# Fitting a nanobody to the UPF0250 protein ENK20_04230

The site on ENK20_04230, a UPF0250 protein from Gammaproteobacteria, posed a problem of mixed chemistry. Greasy side chains on its strands lay close to charged ones, with a helix and an N-terminal loop alongside. A binder had to cover the hydrocarbon without burying polar groups unpaired. Every structure and outcome here is a computed estimate, and none was measured.

Target sequence: MAGDRLELPGIEFPCDFAVKAIGPAGGGLEGEVVAVVRRHAPDLGEGAVRTRPSAGGRYLAVTVRLRARSREQLERIYRELHALESVLMVL

Starting nanobody: DVQLVESGGGVVQPGGSLRLSCVASGYTSGISWMGWYRQAPGKEREKVAHINSRGYIYYADSAKGRFTISRDESKNTVYLQMNSLRPEDTAAYYCRAADEDDIEFYWGQGTLVTVSS

Co-folded model of the target and the binder:
């Protein structure tokens, strides 16, 4: 299905990449997101994970920086993040 | 400041097709994600499909193989082509958009799809 493919023209691997997942605050989003990314990129460095709450505190953005090794690796990460019920948006 | 207007809903027989459209207006460049949800009577609203600014597309299992999401070149309109419709697809279909910078989400008012024999 064409829907699982990232459009990343001109990208060369390996590269530094940032994945952002957004969902409701207070529901364990950070832990779930980090677990998905670490399963596919176990070499996450210190400071790889950053969070930012929305102005009203209702939502949380979780950003994970990784050394992406292939397009397929990123596509698996995106697919698994989208499958999490607590995730509303992946960027 | 962002408004989403859906269209394309209606009544069709099982096996039929419909194409939904959602037009965003009032935005100034912050919309990075658009998608579709649906809510059947007595059920919670559920994800159907969405597309982000990097071109990644997600489909719920109930939509895979039958529905196709697309976005026009201007990035302010999203479509949902629904084929092989079944009575269980009967629902109000809602467009949703998000601004990643402000972490703001917007809903349309919905368009009704009824699939009945």

Residues are numbered sequentially along each chain, not by an antibody scheme. At the start, the binder's CDR2 lay against the target's N-terminal loop, the helix bearing Y78 and H82, and the C-terminal L91. CDR3 covered the strand surface around target I22, Y59 and M89. All swaps were in the binder, and each mutant was compared with the baseline, the best design up to that point.

## 1. W33F and A98L

This mutant was predicted to bind about as well as the baseline, and was not kept. In CDR1, F33 retained the tryptophan's contact with target M89 and added L91, while L98 in CDR3 traded M89 for target I22 and L91. The binder also shifted, gaining a backbone hydrogen bond to target A55 but losing bonds to V90 and E7. The gains and losses may have cancelled.

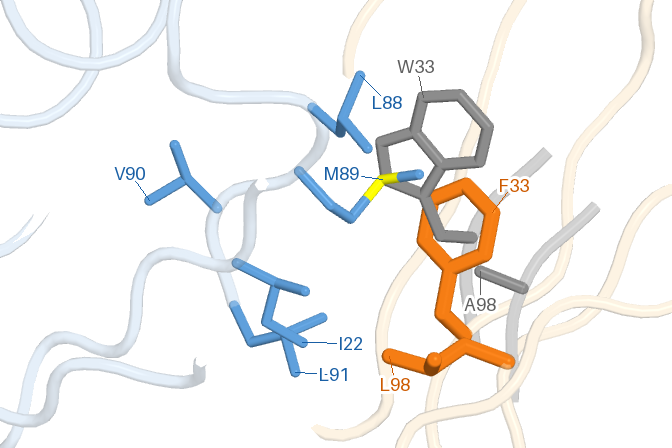
W33F and A98L near target I22, M89 and L91, with old side chains in gray, new ones in orange and target residues in blue. Dashes in these pictures mark polar contacts in a single prediction; the discussion ignores those that don't recur across predictions.

## 2. G55V and F105Y

With these swaps, predicted binding fell sharply, and no reliable pose emerged. G55 in CDR2 had only grazed target R5 and E7, whereas F105 in CDR3 had rested against target I22, Y59, L88 and M89. A hydroxyl could be costly in that greasy patch, and valine could strain a loop built around glycine. Either might have been responsible.

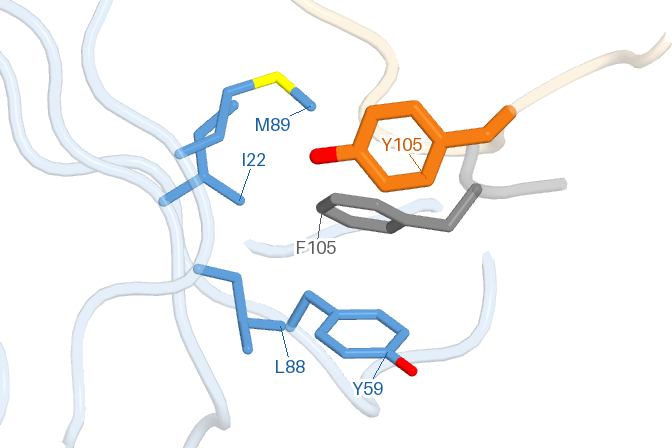
F105Y beside target I22, Y59, L88 and M89.

## 3. S32L and N52L

This pair seemed to hurt modelled binding, and left the binder's placement uncertain. S32 in CDR1 had just brushed target L91. N52 in CDR2 had leaned on L91 and hydrogen-bonded to the backbone of target V90. Leucine is similar in size to asparagine but cannot make that bond, a plausible cost, though added bulk at 32 may also have mattered.

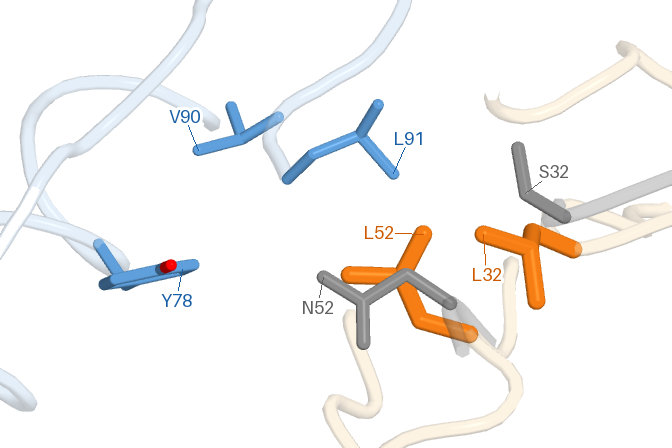
N52L and S32L, laid onto the earlier pose, near target Y78, V90 and L91.

## 4. Y56N and Y58H

With these CDR2 swaps, expected affinity stayed about where it was, so the baseline stood. Y56 had touched target D4, L6, Y78 and H82 and bonded to the backbone of R79. The smaller N56 kept only L6 and bonded to the E7 backbone. H58 retained target H82 and added D4. New bonds from the binder's backbone to target R5 and D4 may have offset the lost ring contacts and the loss of the bonds made by binder N52 and R54.

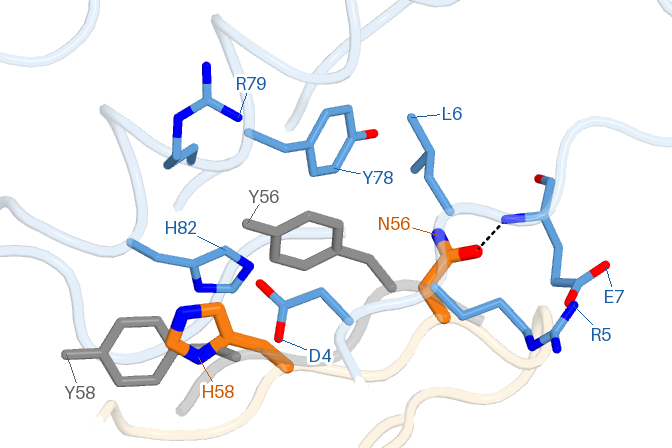
Y56N and Y58H among target D4, L6, E7, Y78, R79 and H82.

## 5. Y56N and F105L

This mutant came out worse than the baseline in the prediction, with no dependable pose. It removed two rings, one between the target's loop and helix and one on its hydrophobic strand surface. Since Y56N had been tolerated alongside Y58H, suspicion fell on F105L, although H58 might have been compensating in that earlier mutant.

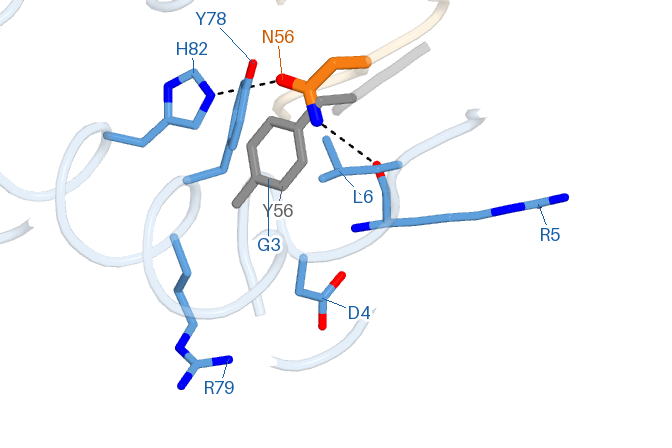
Y56N beside target D4, L6, Y78, R79 and H82.

## 6. R54Y and Y59S

The predicted interface was better for this CDR2 pair, which became the baseline. Binder R54 had lain against target F17 and L91, with hydrogen bonds to the backbones of E7 and A18. Y54 gave up the A18 bond, kept the rest and added target L6 and L8. An aromatic ring probably suited this cluster of leucines and phenylalanine better than a charged side chain did. Binder S59 lost the tyrosine's contact with target G3 and made no lasting replacement, so position 54 was the likelier source of the gain.

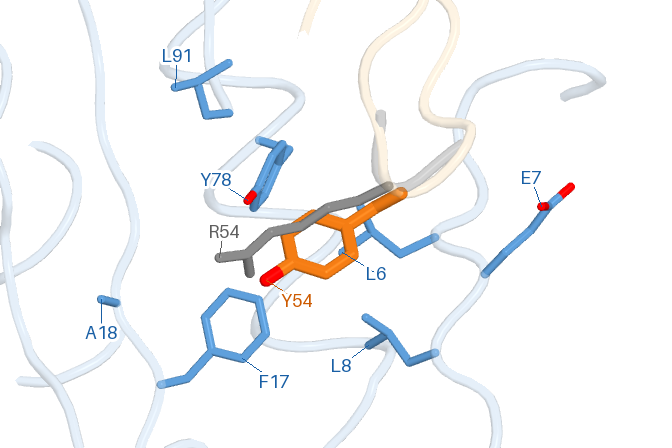
R54Y among target L6, E7, L8, F17, A18 and L91.

## 7. S32Y and F105S

Computed binding went down with these swaps. Y32 reached well beyond the serine, touching target K20 and L91 and bonding to the backbones of A18 and L91. S105, however, lost the phenylalanine's whole hydrophobic footprint. The pose moved, taking binder H50 and Y56 off target H82. The new CDR1 contacts apparently could not pay for those losses.

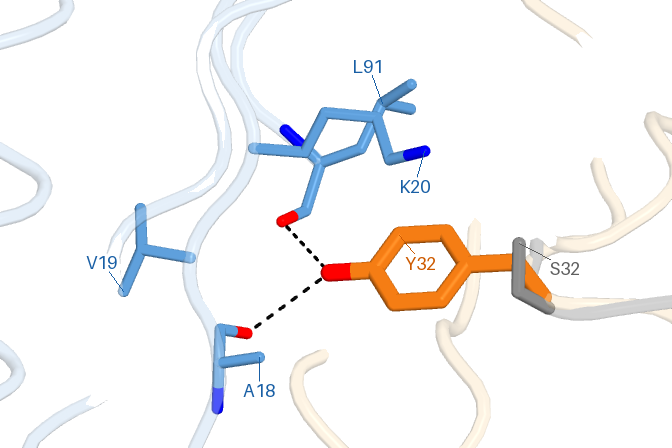
S32Y near target A18, K20 and L91, with the old binder laid onto the new pose.

## 8. I57L and Y58F

These conservative CDR2 swaps seemed to weaken predicted binding. I57 had sat against target G3 and shared a backbone hydrogen bond with it, but L57 only skimmed the loop. F58 lost the tyrosine's steady contact with target H82. Binder Y56 picked up a bond to G3, evidently too little in return. Branching at 57 or polarity at 58 could have been what mattered.

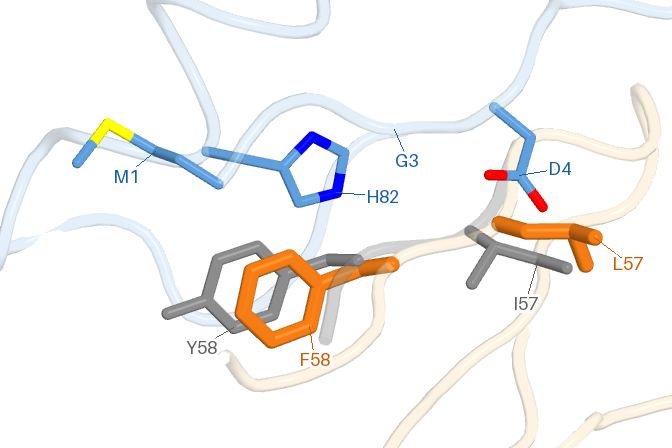
I57L and Y58F near target G3, D4 and H82.

## 9. Y58N and I103V

With this pair, expected affinity rose, and both swaps were carried forward. N58 still touched target H82, now with a small polar side chain, although binder H50 lost its own contact there. In CDR3, V103 kept target I22, S54 and A61 and exchanged R52 for Y59. Both smaller residues may have seated more easily, but such modest contact changes did not clearly explain the gain.

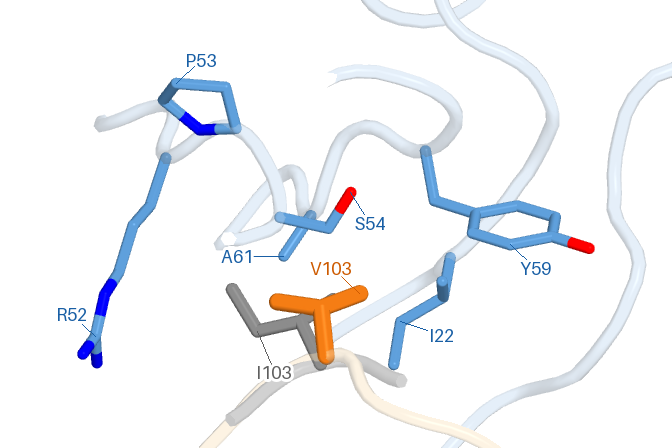
I103V against target I22, R52, S54, Y59 and A61.

## 10. G55P and Y56F

The modelled complex was worse than the baseline. P55 touched target E7 and made a backbone bond with it. F56 kept the tyrosine's neighbours and added target R5, but lost the hydrogen bond to R79. Although binder N58 and S59 gained bonds to target D4, the bonds from binder Y54 to E7, I57 to G3 and E104 to A55 disappeared. Proline may have forced CDR2 into a less favourable arrangement, or the hydroxyl may have been missed.

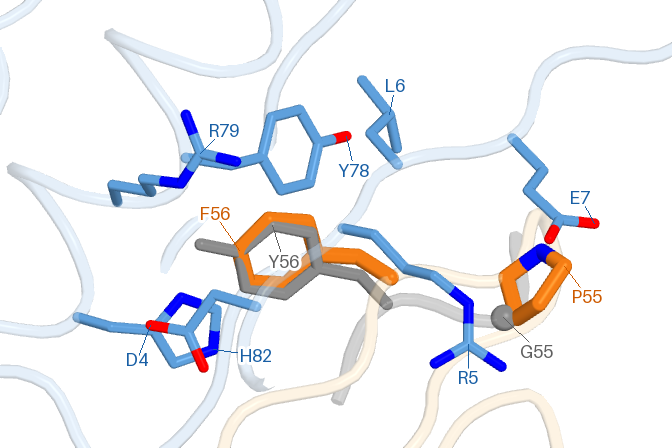
Y56F and G55P beside target D4, R5, L6, E7, Y78, R79 and H82.

## 11. W33G and S53V

Predicted binding went up by a large margin, making this the new baseline. W33 had pressed on target M89 and L91, whereas G33 scarcely met them. V53 in CDR2 only brushed L91, where serine had made no steady contact.

The telling changes were elsewhere. Binder N52 moved its hydrogen bond from the backbone of target V90 to that of L91. Binder E100 regained a salt bridge with target K20 and added a backbone bond to R52. Some packing by binder Y54 and A98 was lost. Removing the bulky indole plausibly let the polar groups settle onto better partners, though valine may have contributed.

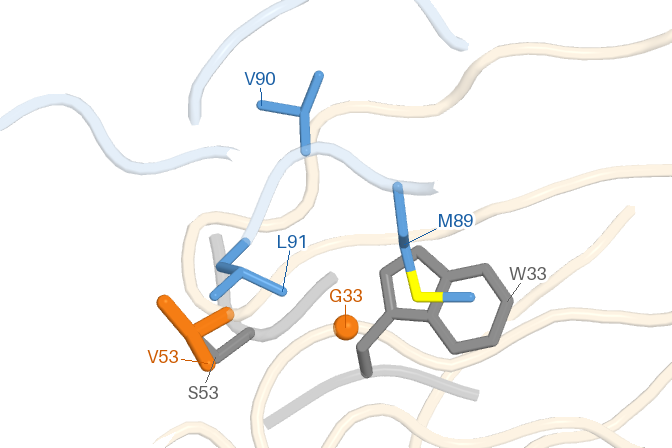
W33G and S53V near target M89, V90 and L91.

## 12. N52K and D101G

These swaps seemed to damage modelled binding badly, and no trustworthy pose remained. Lysine was probably too long to reproduce the bond from binder N52 to target L91. D101 in CDR3 had bonded to target R52 through its backbone, which glycine could still do, but the extra flexibility may have loosened the loop.

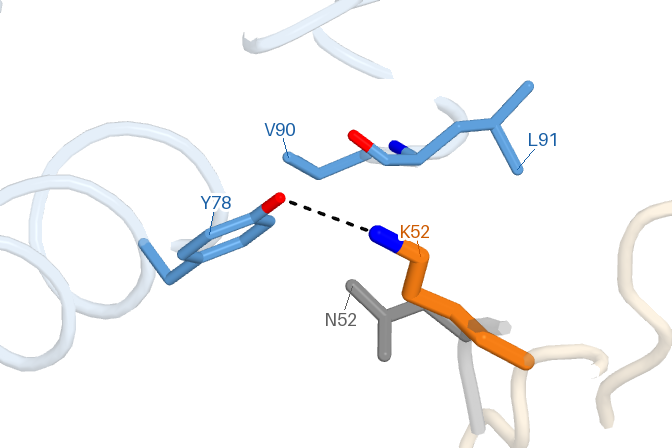
N52K beside target Y78, V90 and L91.

## 13. G33W and F105I

With this pair, computed affinity fell steeply. The restored tryptophan again lay on target M89 and L91, binder N52 returned to target V90, and the salt bridge from binder E100 to target K20 broke. That reversal supported the idea that bulk at 33 obstructed the polar contacts. Meanwhile I105 held target Y59 and M89 but lost I22 and L88, so both swaps probably cost something.

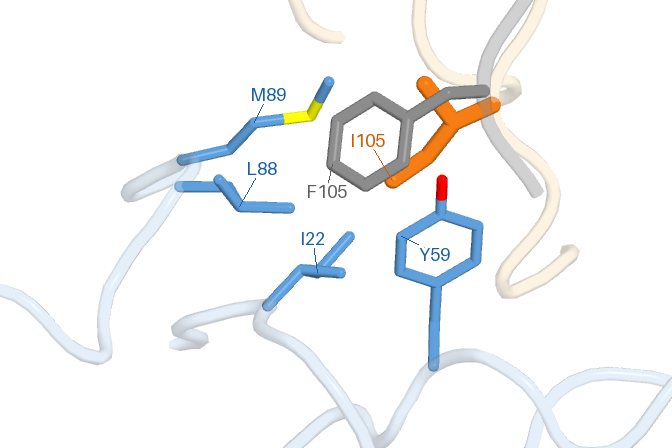
F105I against target I22, Y59, L88 and M89.

## 14. S32G and D101R

The prediction put this mutant level with the baseline, which was retained. G32 loosened the serine's contact with target L91, while binder A98 regained target M89. R101 kept the backbone bond to target R52 despite the charge reversal, suggesting that the main chain mattered more here than the charge.

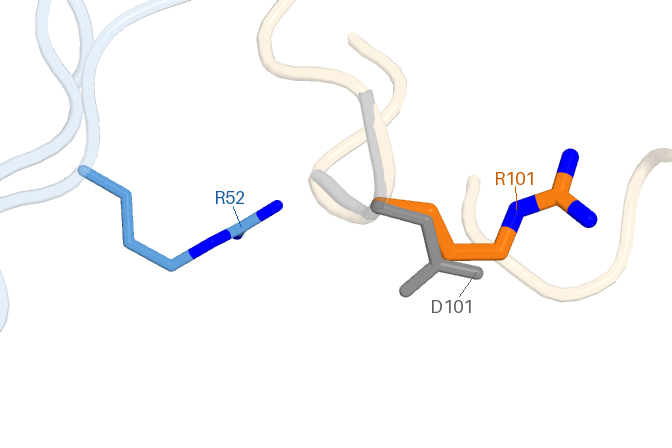
D101R beside target R52.

## 15. S32A and N58G

Expected binding dropped a long way. A32 still touched target L91, but G58 nearly lost H82. Binder N52 gave up its bond to L91, and I57 let go of target G3, while framework residues Y37 and K47 bonded to the target backbone. Because glycine had been tolerated at 32, the likelier cause was a loss of CDR2 support at 58.

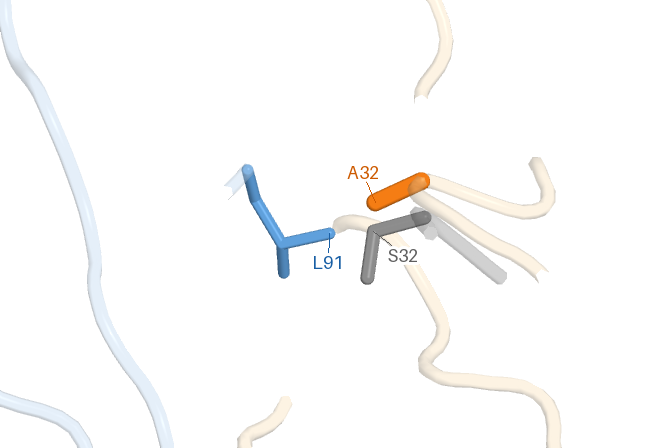
S32A beside target L91.

## 16. N58R and E104L

This mutant seemed to impair predicted binding severely, and could not be placed with confidence. Arginine put a long, charged side chain where asparagine had met target H82, and may have crowded the helix. E104 in CDR3 had only skirted target S54, A55 and Y59, so its contacts said little about leucine's share.

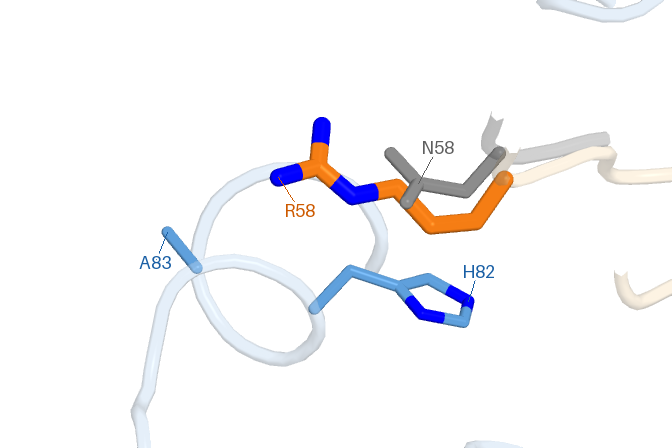
N58R near target H82 and A83.

## What this target wants from a binder

The best design was mutant 11, carrying W33G, S53V, R54Y, Y58N, Y59S and I103V. It was predicted to bind far better than the starting nanobody, with a confidently modelled interface.

Final sequence: DVQLVESGGGVVQPGGSLRLSCVASGYTSGISGMGWYRQAPGKEREKVAHINVYGYINSADSAKGRFTISRDESKNTVYLQMNSLRPEDTAAYYCRAADEDDVEFYWGQGTLVTVSS

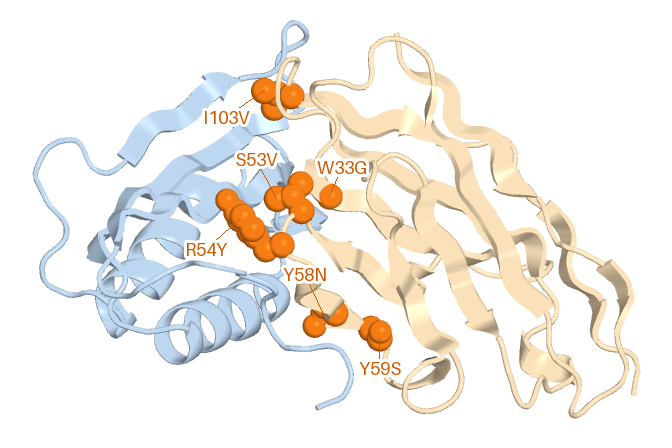
The final complex, with the target in pale blue, the binder in pale orange and side chains that differ from the start as orange spheres.

Since swaps came in pairs, preferences at single positions remain inferences. The predictions favor hydrophobic cover from binder Y54 on target L6, L8 and F17, from V103 around I22 and A61, and from F105 on I22, Y59, L88 and M89. Every mutant that replaced F105 fared worse. Binder Y56 spanned the target's loop and helix, though asparagine was tolerated there in one pairing.

They also favor well-placed polar contacts: binder N52 to the backbone of target L91, E100 to K20, a compact N58 against H82, and main-chain bonds from binder 54, 57 and 101 to target E7, G3 and R52. Position 33 did best with glycine, paired with V53. The predictions argue against bulk at 32 or 33, replacing N52 or G55, and glycine or arginine at 58. Extra contacts tended not to help when they came at the expense of these anchors.